User: A helical surface that mixes greasy side chains with charged and hydroxyl groups poses a problem: a binder must cover the former without stranding the latter away from water. How does a nanobody manage that on this helix-turn-helix transcriptional regulator from Micrococcales?

Target: MTTSKKLSDIELAIASVVRGELAKRRLSANAFASKLGLSQPALSAKLRGGTKFSIGELEAFASELGLSLSWVIMSAEKQLQRDPSAVYGLAADQRTDATDRRQEGEQENP

Starting nanobody: QVQLQESGGGLVQAGGSLRLSCAASGSVTSAYAMGWYRQAPGKQREFVAISYRSIILYAGSVKGRFTISRDNAKNTVYLQMNSLEPEDTAVYYCNVSTLTDDYWGQGTQVTVSA

Predicted structure:
Amino acid sequence: MTTSKKLSDIELAIASVVRGELAKRRLSANAFASKLGLSQPALSAKLRGGTKFSIGELEAFASELGLSLSWVIMSAEKQLQRDPSAVYGLAADQRTDATDRRQEGEQENP
Amino acid sequence: QVQLQESGGGLVQAGGSLRLSCAASGSVTSAYAMGWYRQAPGKQREFVAISYRSIILYAGSVKGRFTISRDNAKNTVYLQMNSLEPEDTAVYYCNVSTLTDDYWGQGTQVTVSA
Repeated sequence: MTTSKKLSDIELAIASVVRGELAKRRLSANAFASKLGLSQPALSAKLRGGTKFSIGELEAFASELGLSLSWVIMSAEKQLQRDPSAVYGLAADQRTDATDRRQEGEQENP
Repeated sequence: QVQLQESGGGLVQAGGSLRLSCAASGSVTSAYAMGWYRQAPGKQREFVAISYRSIILYAGSVKGRFTISRDNAKNTVYLQMNSLEPEDTAVYYCNVSTLTDDYWGQGTQVTVSA
């Protein structure tokens, strides 16, 4: 018995929040998977919005980062109110540095 | 700063119902979530339910049996617990969260006998 269910807007926004917090803190998704009790492929699928995070996984995520599940939910809802389309595109990895983008130039500081 | 007072816990037989309440008082001026967590002896605290604006989420183990509701005028959150099972036995904690702060109640004991 197998179902493939499209994730809701809030579930996608939650994935975006998780990805963003890992990136902001410069944490590798691969290294972080074990902290959530997940394999690396399972975490990767969740971060891409392919499968949803369970509540237990979100609690573990929040606990590891000193956040609360409520904070994760509030951040996800705030993102939806500002730009609902952003969660469907799920941002590319932005772990390079504070300025993220180079126009023509040199690398940015880490 | 924020004080939380839970009530409504107690002893109930399996299949029964309880309704928990949690009133928040003090200085909460930003948008905030209210929710319920629980902790059984020897276990880590676990999420039960959260209400934030139009978003309501439940732990998988309670979905369909528990209902969270909220009265914003009274800064009060409720948890209606139906079809209670012995594994629901725990101390239930009220939580209020903003993007910067978490506040917790003292807890109320719920005991479900077989």

Advisor: Every structure and outcome here is computed from models of the interface, with nothing measured. Each step is compared with the incumbent, the best design so far. Numbering is sequential along each chain, not by antibody convention.

User: What happens on changing the binder's tyrosine 52 to aspartate?

Advisor: The calculation disfavors it. Tyr52, in CDR2, lies against the target's Met74 and Glu77, whereas the variant cannot be placed reliably. Losing the broad ring may be the reason.

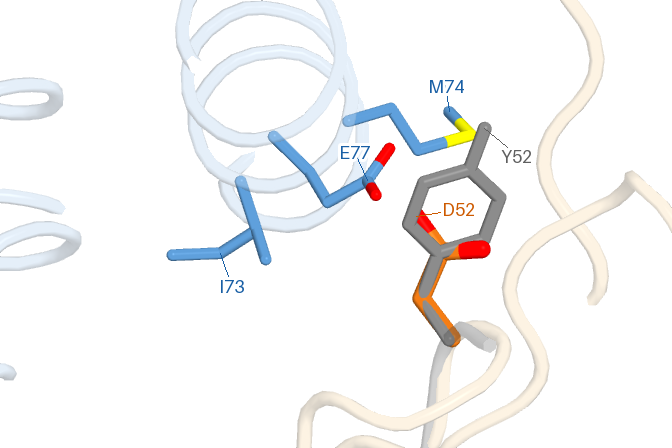
Tyrosine 52 (gray) to aspartate (orange), overlaid on the earlier pose, with target Ile73, Met74 and Glu77 in blue. These views use one predicted model apiece and draw its polar contacts as dashes; the text follows the consensus of the predictions, so the two can differ.

User: And the binder's isoleucine 55 to histidine?

Advisor: It comes out about even and is not kept. This CDR2 isoleucine touches target Ile10, Ile73 and Glu77. Histidine gives up Ile73 but hydrogen-bonds to Glu77, while binder Ile50 reaches target Leu69, so gains may offset the loss.

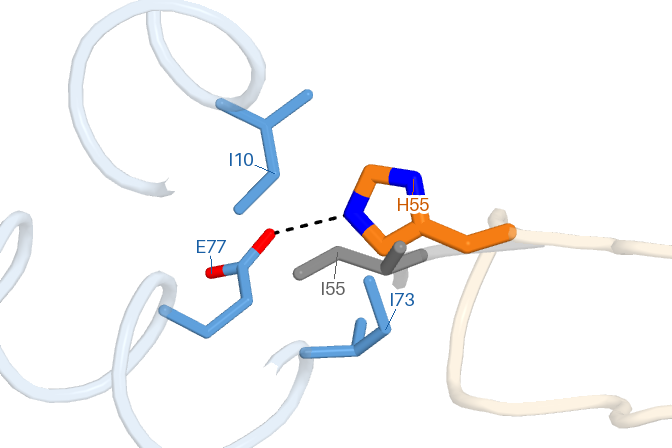
Isoleucine 55 to histidine, with target Ile10, Ile73 and Glu77.

User: What about serine 97 to alanine, in CDR3?

Advisor: The calculation has no real preference, so serine stays. A hydrogen bond to target Ser70 becomes simple packing. The binder also moves, bringing its Ile50 against target Leu69 and its Leu99 against target Lys78.

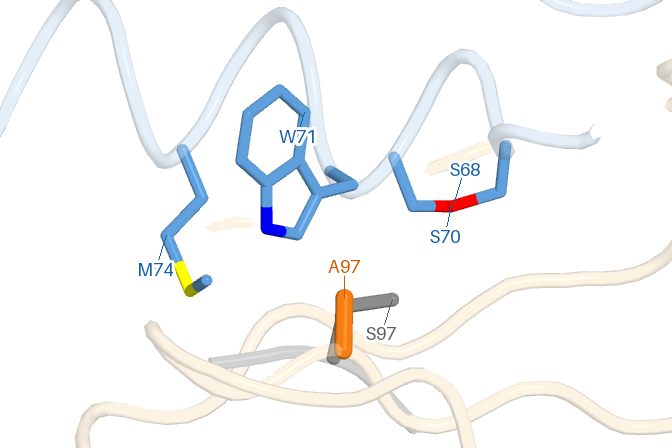
Serine 97 to alanine, overlaid on the new pose, with target Ser68, Ser70, Trp71 and Met74.

User: Aspartate 102 to glutamate?

Advisor: This change is favored and enters the incumbent. Asp102, in CDR3, has no consistent partner, while glutamate grazes target Ser68 in an adjusted pose. The extra methylene may help the acid reach that hydroxyl, though so faint a contact explains little.

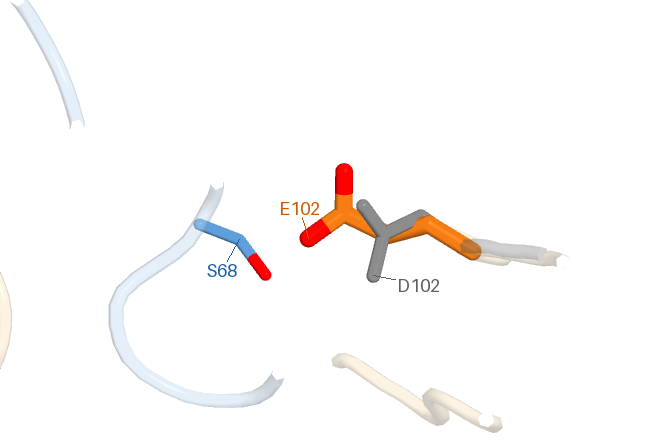
Aspartate 102 to glutamate, overlaid on the new pose, with target Ser68.

User: How does isoleucine 56 to leucine fare?

Advisor: It is roughly neutral, and the incumbent stands. The binder repositions, but neither side chain at this CDR2 position holds a lasting contact with the target.

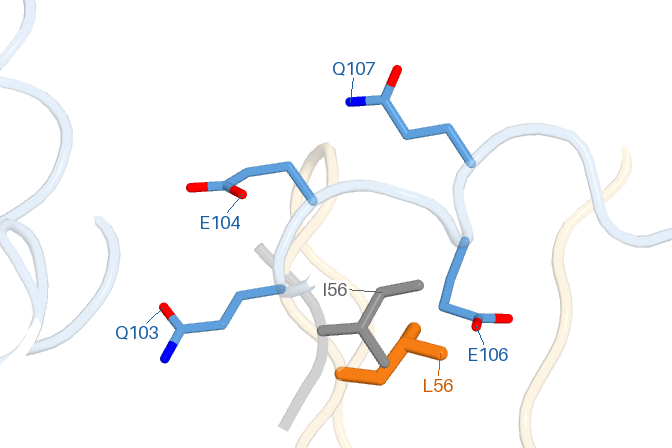
Isoleucine 56 to leucine, with target Gln103, Glu104, Glu106 and Gln107.

User: Tyrosine 52 to glutamine?

Advisor: Glutamine is strongly disfavored. The ring's packing against target Met74 and Glu77 gives way to an uncertain binding arrangement. Since glutamine is neutral, charge alone seems unlikely to explain the aspartate result.

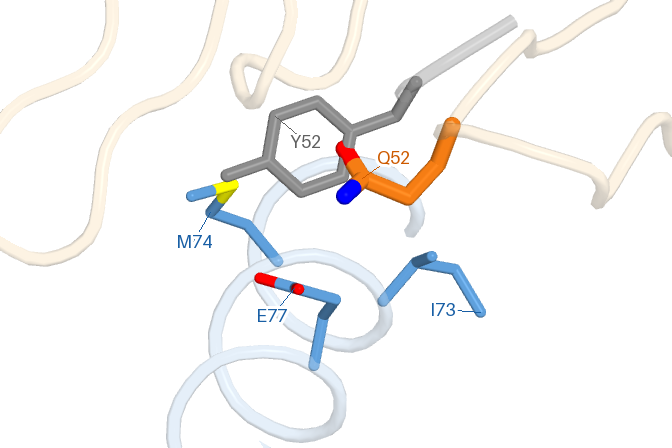
Tyrosine 52 to glutamine, with target Ile73, Met74 and Glu77.

User: And tyrosine 52 to arginine?

Advisor: The calculation disfavors it heavily. Arginine could in principle pair with target Glu77, which the tyrosine rests against, but no dependable complex emerges.

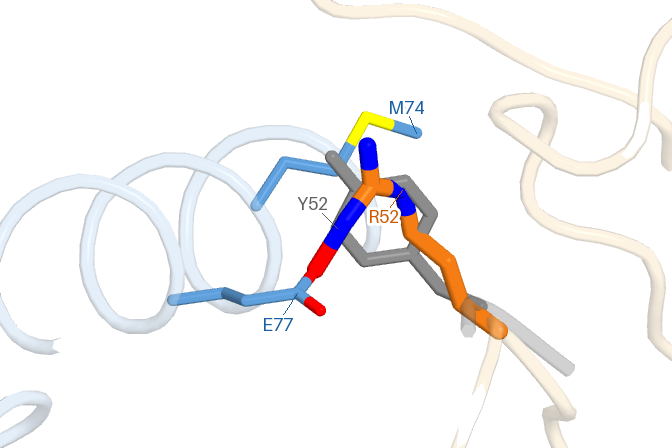
Tyrosine 52 to arginine, with target Met74 and Glu77.

User: What does threonine 98 to tryptophan do?

Advisor: It is disfavored by a wide margin. Thr98, in CDR3, only brushes target Met74, yet with tryptophan the binder's placement becomes doubtful. Threonine may matter more for the loop's shape than for direct contact.

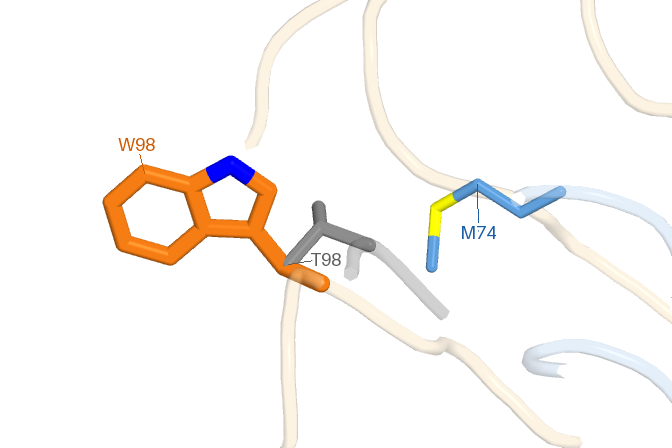
Threonine 98 to tryptophan, with target Met74.

User: Asparagine 95 to tyrosine?

Advisor: That step is strongly disfavored. Asn95, at the base of CDR3, lightly touches target Ser70, and the variant has no trustworthy pose. There may be too little room for a ring.

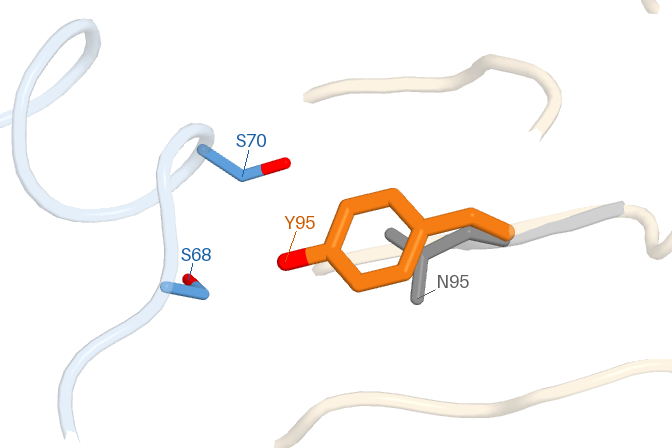
Asparagine 95 to tyrosine, overlaid on the earlier pose, with target Ser68 and Ser70.

User: What about the binder's isoleucine 55 to phenylalanine?

Advisor: The calculation disfavors it. The ring keeps target Ile10 and Glu77 but loses Ile73, while binder Tyr37 and Tyr52 gain hydrogen bonds to target Ser70 and Glu77, respectively. Histidine loses Ile73 without penalty, perhaps because it bonds to Glu77 itself, as a phenylalanine side chain cannot.

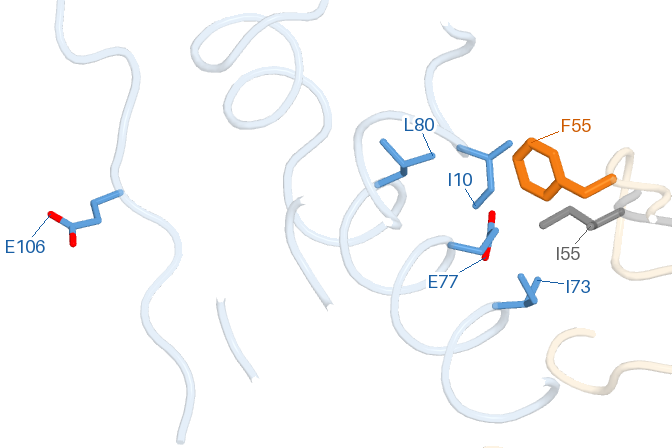
Isoleucine 55 to phenylalanine, with target Ile10, Ile73, Glu77 and Leu80.

User: Tyrosine 52 to isoleucine?

Advisor: Isoleucine is sharply disfavored. No convincing arrangement replaces the tyrosine's fit against target Met74 and Glu77, so being hydrophobic is apparently not enough here.

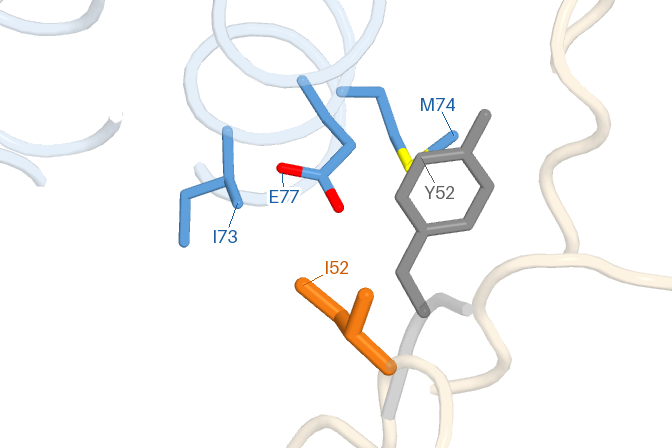
Tyrosine 52 to isoleucine, with target Ile73, Met74 and Glu77.

User: How about serine 54 to arginine, in CDR2?

Advisor: The result is about level, so serine remains. It has no stable target contact, whereas arginine forms a salt bridge with target Glu77 as the binder resettles. The cost of stripping water from both charges may cancel their attraction.

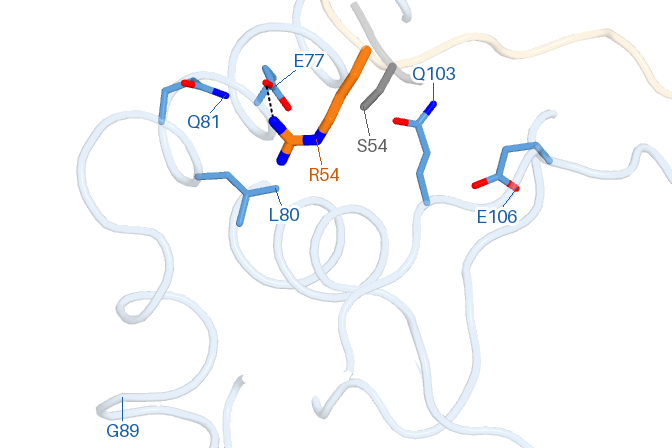
Serine 54 to arginine, with target Glu77, Leu80 and Gln81.

User: And serine 54 to glutamine?

Advisor: It is neither favored nor disfavored, and is not carried forward. Like serine, glutamine finds no regular partner on the target.

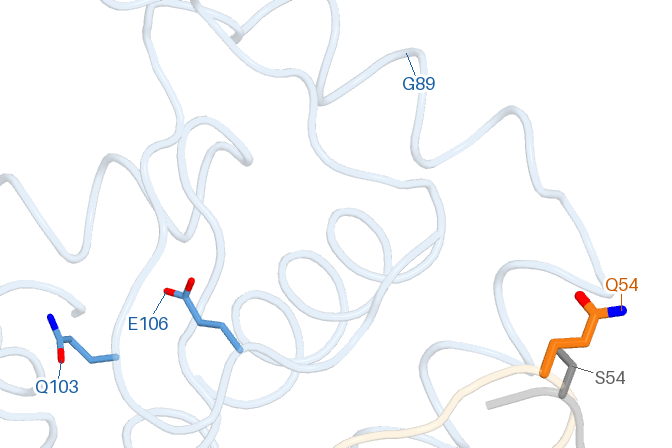
Serine 54 to glutamine, with target Gly89, Gln103 and Glu106.

User: Tyrosine 52 to glutamate?

Advisor: The calculation strongly disfavors it. Without the ring against target Met74 and Glu77, the pose is again unreliable. Acidic, basic, neutral polar and aliphatic replacements all share this effect, suggesting that the flat aromatic shape matters.

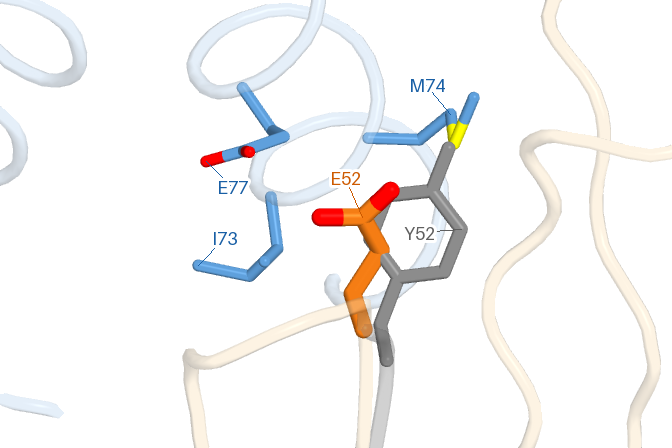
Tyrosine 52 to glutamate, with target Ile73, Met74 and Glu77.

User: What comes of leucine 99 to phenylalanine?

Advisor: Phenylalanine is favored and joins Glu102 in the incumbent. At this stage Leu99, in CDR3, rests only on target Met74. With a shift in pose, the ring spreads across target Trp71, Met74, Ser75 and Lys78. It plausibly covers more nonpolar surface, including the lysine's hydrocarbon stem.

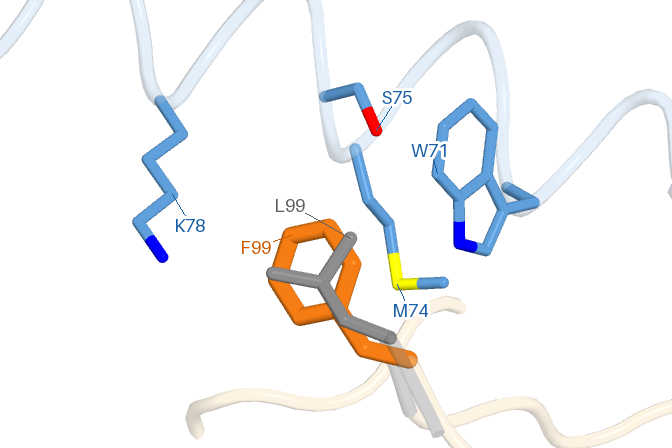
Leucine 99 to phenylalanine, with target Trp71, Met74, Ser75 and Lys78.

User: Serine 97 to arginine?

Advisor: It is heavily disfavored. Serine's hydrogen bond to target Ser70 is replaced by one to Ser68, plus packing against Ser70 and Met74. Those contacts do not explain the drop, though confining a large charged group here could be costly.

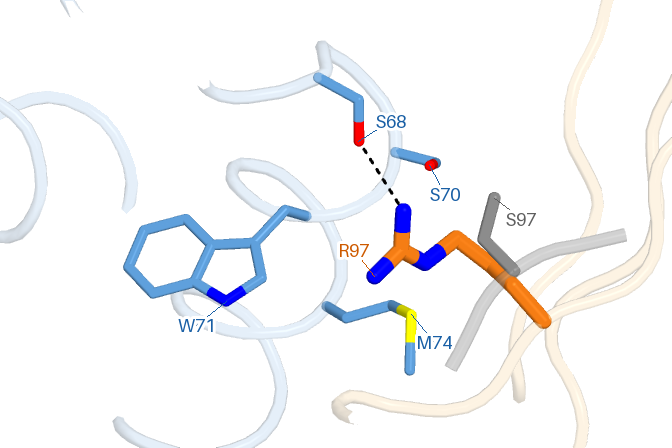
Serine 97 to arginine, with target Ser68, Ser70, Trp71 and Met74.

User: And threonine 98 to valine?

Advisor: The calculation disfavors it greatly. The light touch on target Met74 disappears, and neighboring binder Phe99 loses target Met74 and Ser75. New hydrogen bonds from binder Arg53 to target Gln81 and binder Glu102 to target Ser68 do not compensate. Valine is nearly threonine's size but, like tryptophan, lacks its hydroxyl, which may help organize the loop.

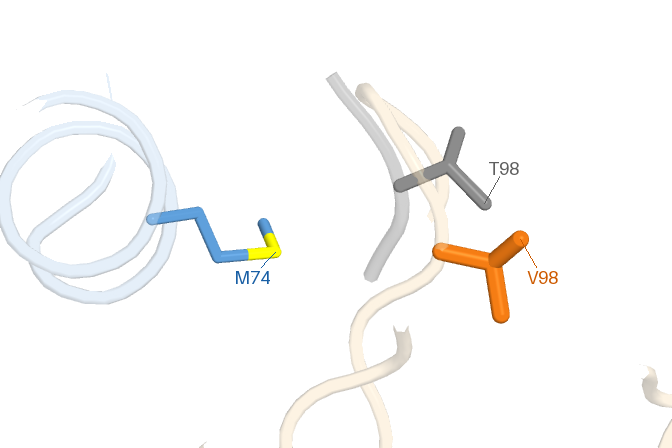
Threonine 98 to valine, with target Met74.

User: What does serine 97 to alanine do in the present incumbent?

Advisor: Here it is favored and carried forward. Packing again replaces the hydrogen bond to target Ser70. As the pose adjusts, the binder's framework Tyr37 settles against target Ser68 and hydrogen-bonds to the backbone of Leu69 and Ser70. Binder Arg53 stops packing against target Glu77, and binder Phe99 leaves target Ser75. The same change is neutral in the starting design, so its benefit seems to depend on Phe99, Glu102 or both.

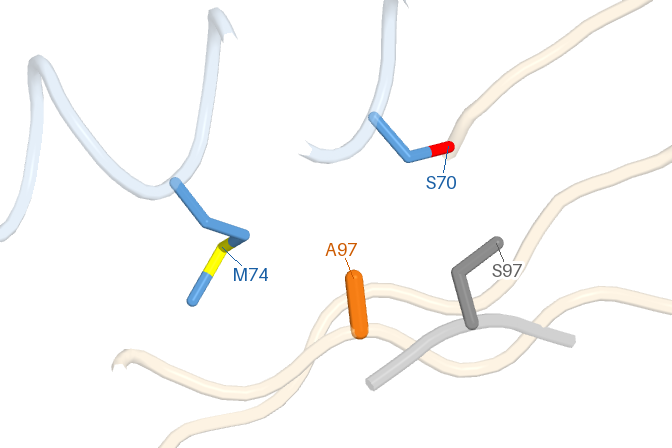
Serine 97 to alanine, with target Ser70 and Met74.

User: And glutamate 102 back to aspartate?

Advisor: The reversal is disfavored, so glutamate stays. Its hydrogen bond to target Ser68 dwindles to a glancing contact. The binder moves and its Tyr37 loses the newly made contacts, although binder Ile55 regains target Ile73 and binder Phe99 regains target Ser75. This supports the idea that the acid's reach matters.

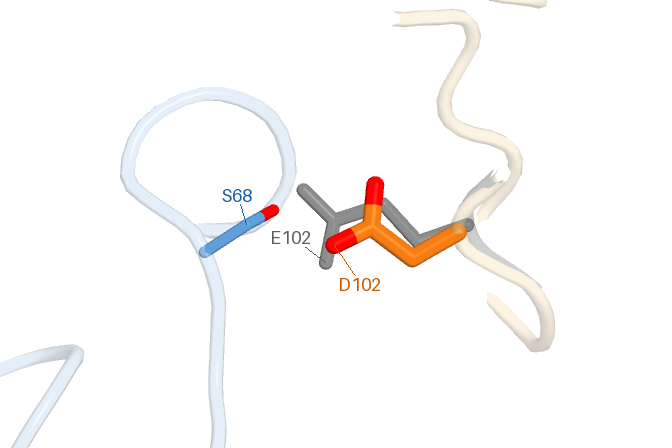
Glutamate 102 to aspartate, overlaid on the new pose, with target Ser68.

User: Which design comes out best overall?

Advisor: The one combining serine 97 to alanine, leucine 99 to phenylalanine and aspartate 102 to glutamate. The calculation strongly favors it over the start, with moderate confidence in its predicted interface.

Final nanobody: QVQLQESGGGLVQAGGSLRLSCAASGSVTSAYAMGWYRQAPGKQREFVAISYRSIILYAGSVKGRFTISRDNAKNTVYLQMNSLEPEDTAVYYCNVATFTDEYWGQGTQVTVSA

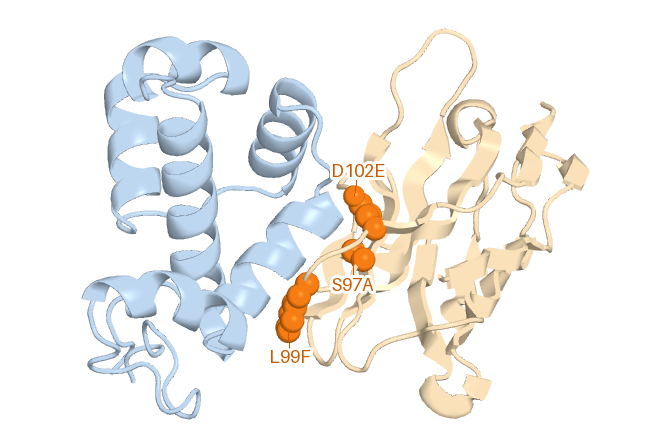
The final complex, with the target pale blue, the binder pale orange and the changed side chains as orange spheres.

User: So what does this target want from a binder?

Advisor: The predictions favor aromatic cover around target Met74 and Glu77. Binder Tyr52 and Phe99 supply it, with Phe99 extending to target Lys78 and Gln81 and binder Ala33 also touching Met74. Alongside, binder Ile50 and Leu57 meet target Ile73, binder Ile55 meets target Ile10, and the binder's framework Phe47 covers target Ile55, Glu59 and Leu69. Binder positions 33, 47, 50 and 57 are untested, so their roles rest on modelled contacts alone.

Around target Ser68 to Ser70, the predictions favor a small side chain at binder position 97, hydrogen bonds from binder Tyr37 and Asn95, and the longer acid at 102, with binder Trp104 packed beside them.

They argue against nonaromatic replacements for the binder's Tyr52, phenylalanine at its position 55, bulk at 95 or 97, and replacing Thr98 despite its faint contact. The changes tried at binder positions 54 and 56 offer no predicted gain, even when one adds a salt bridge.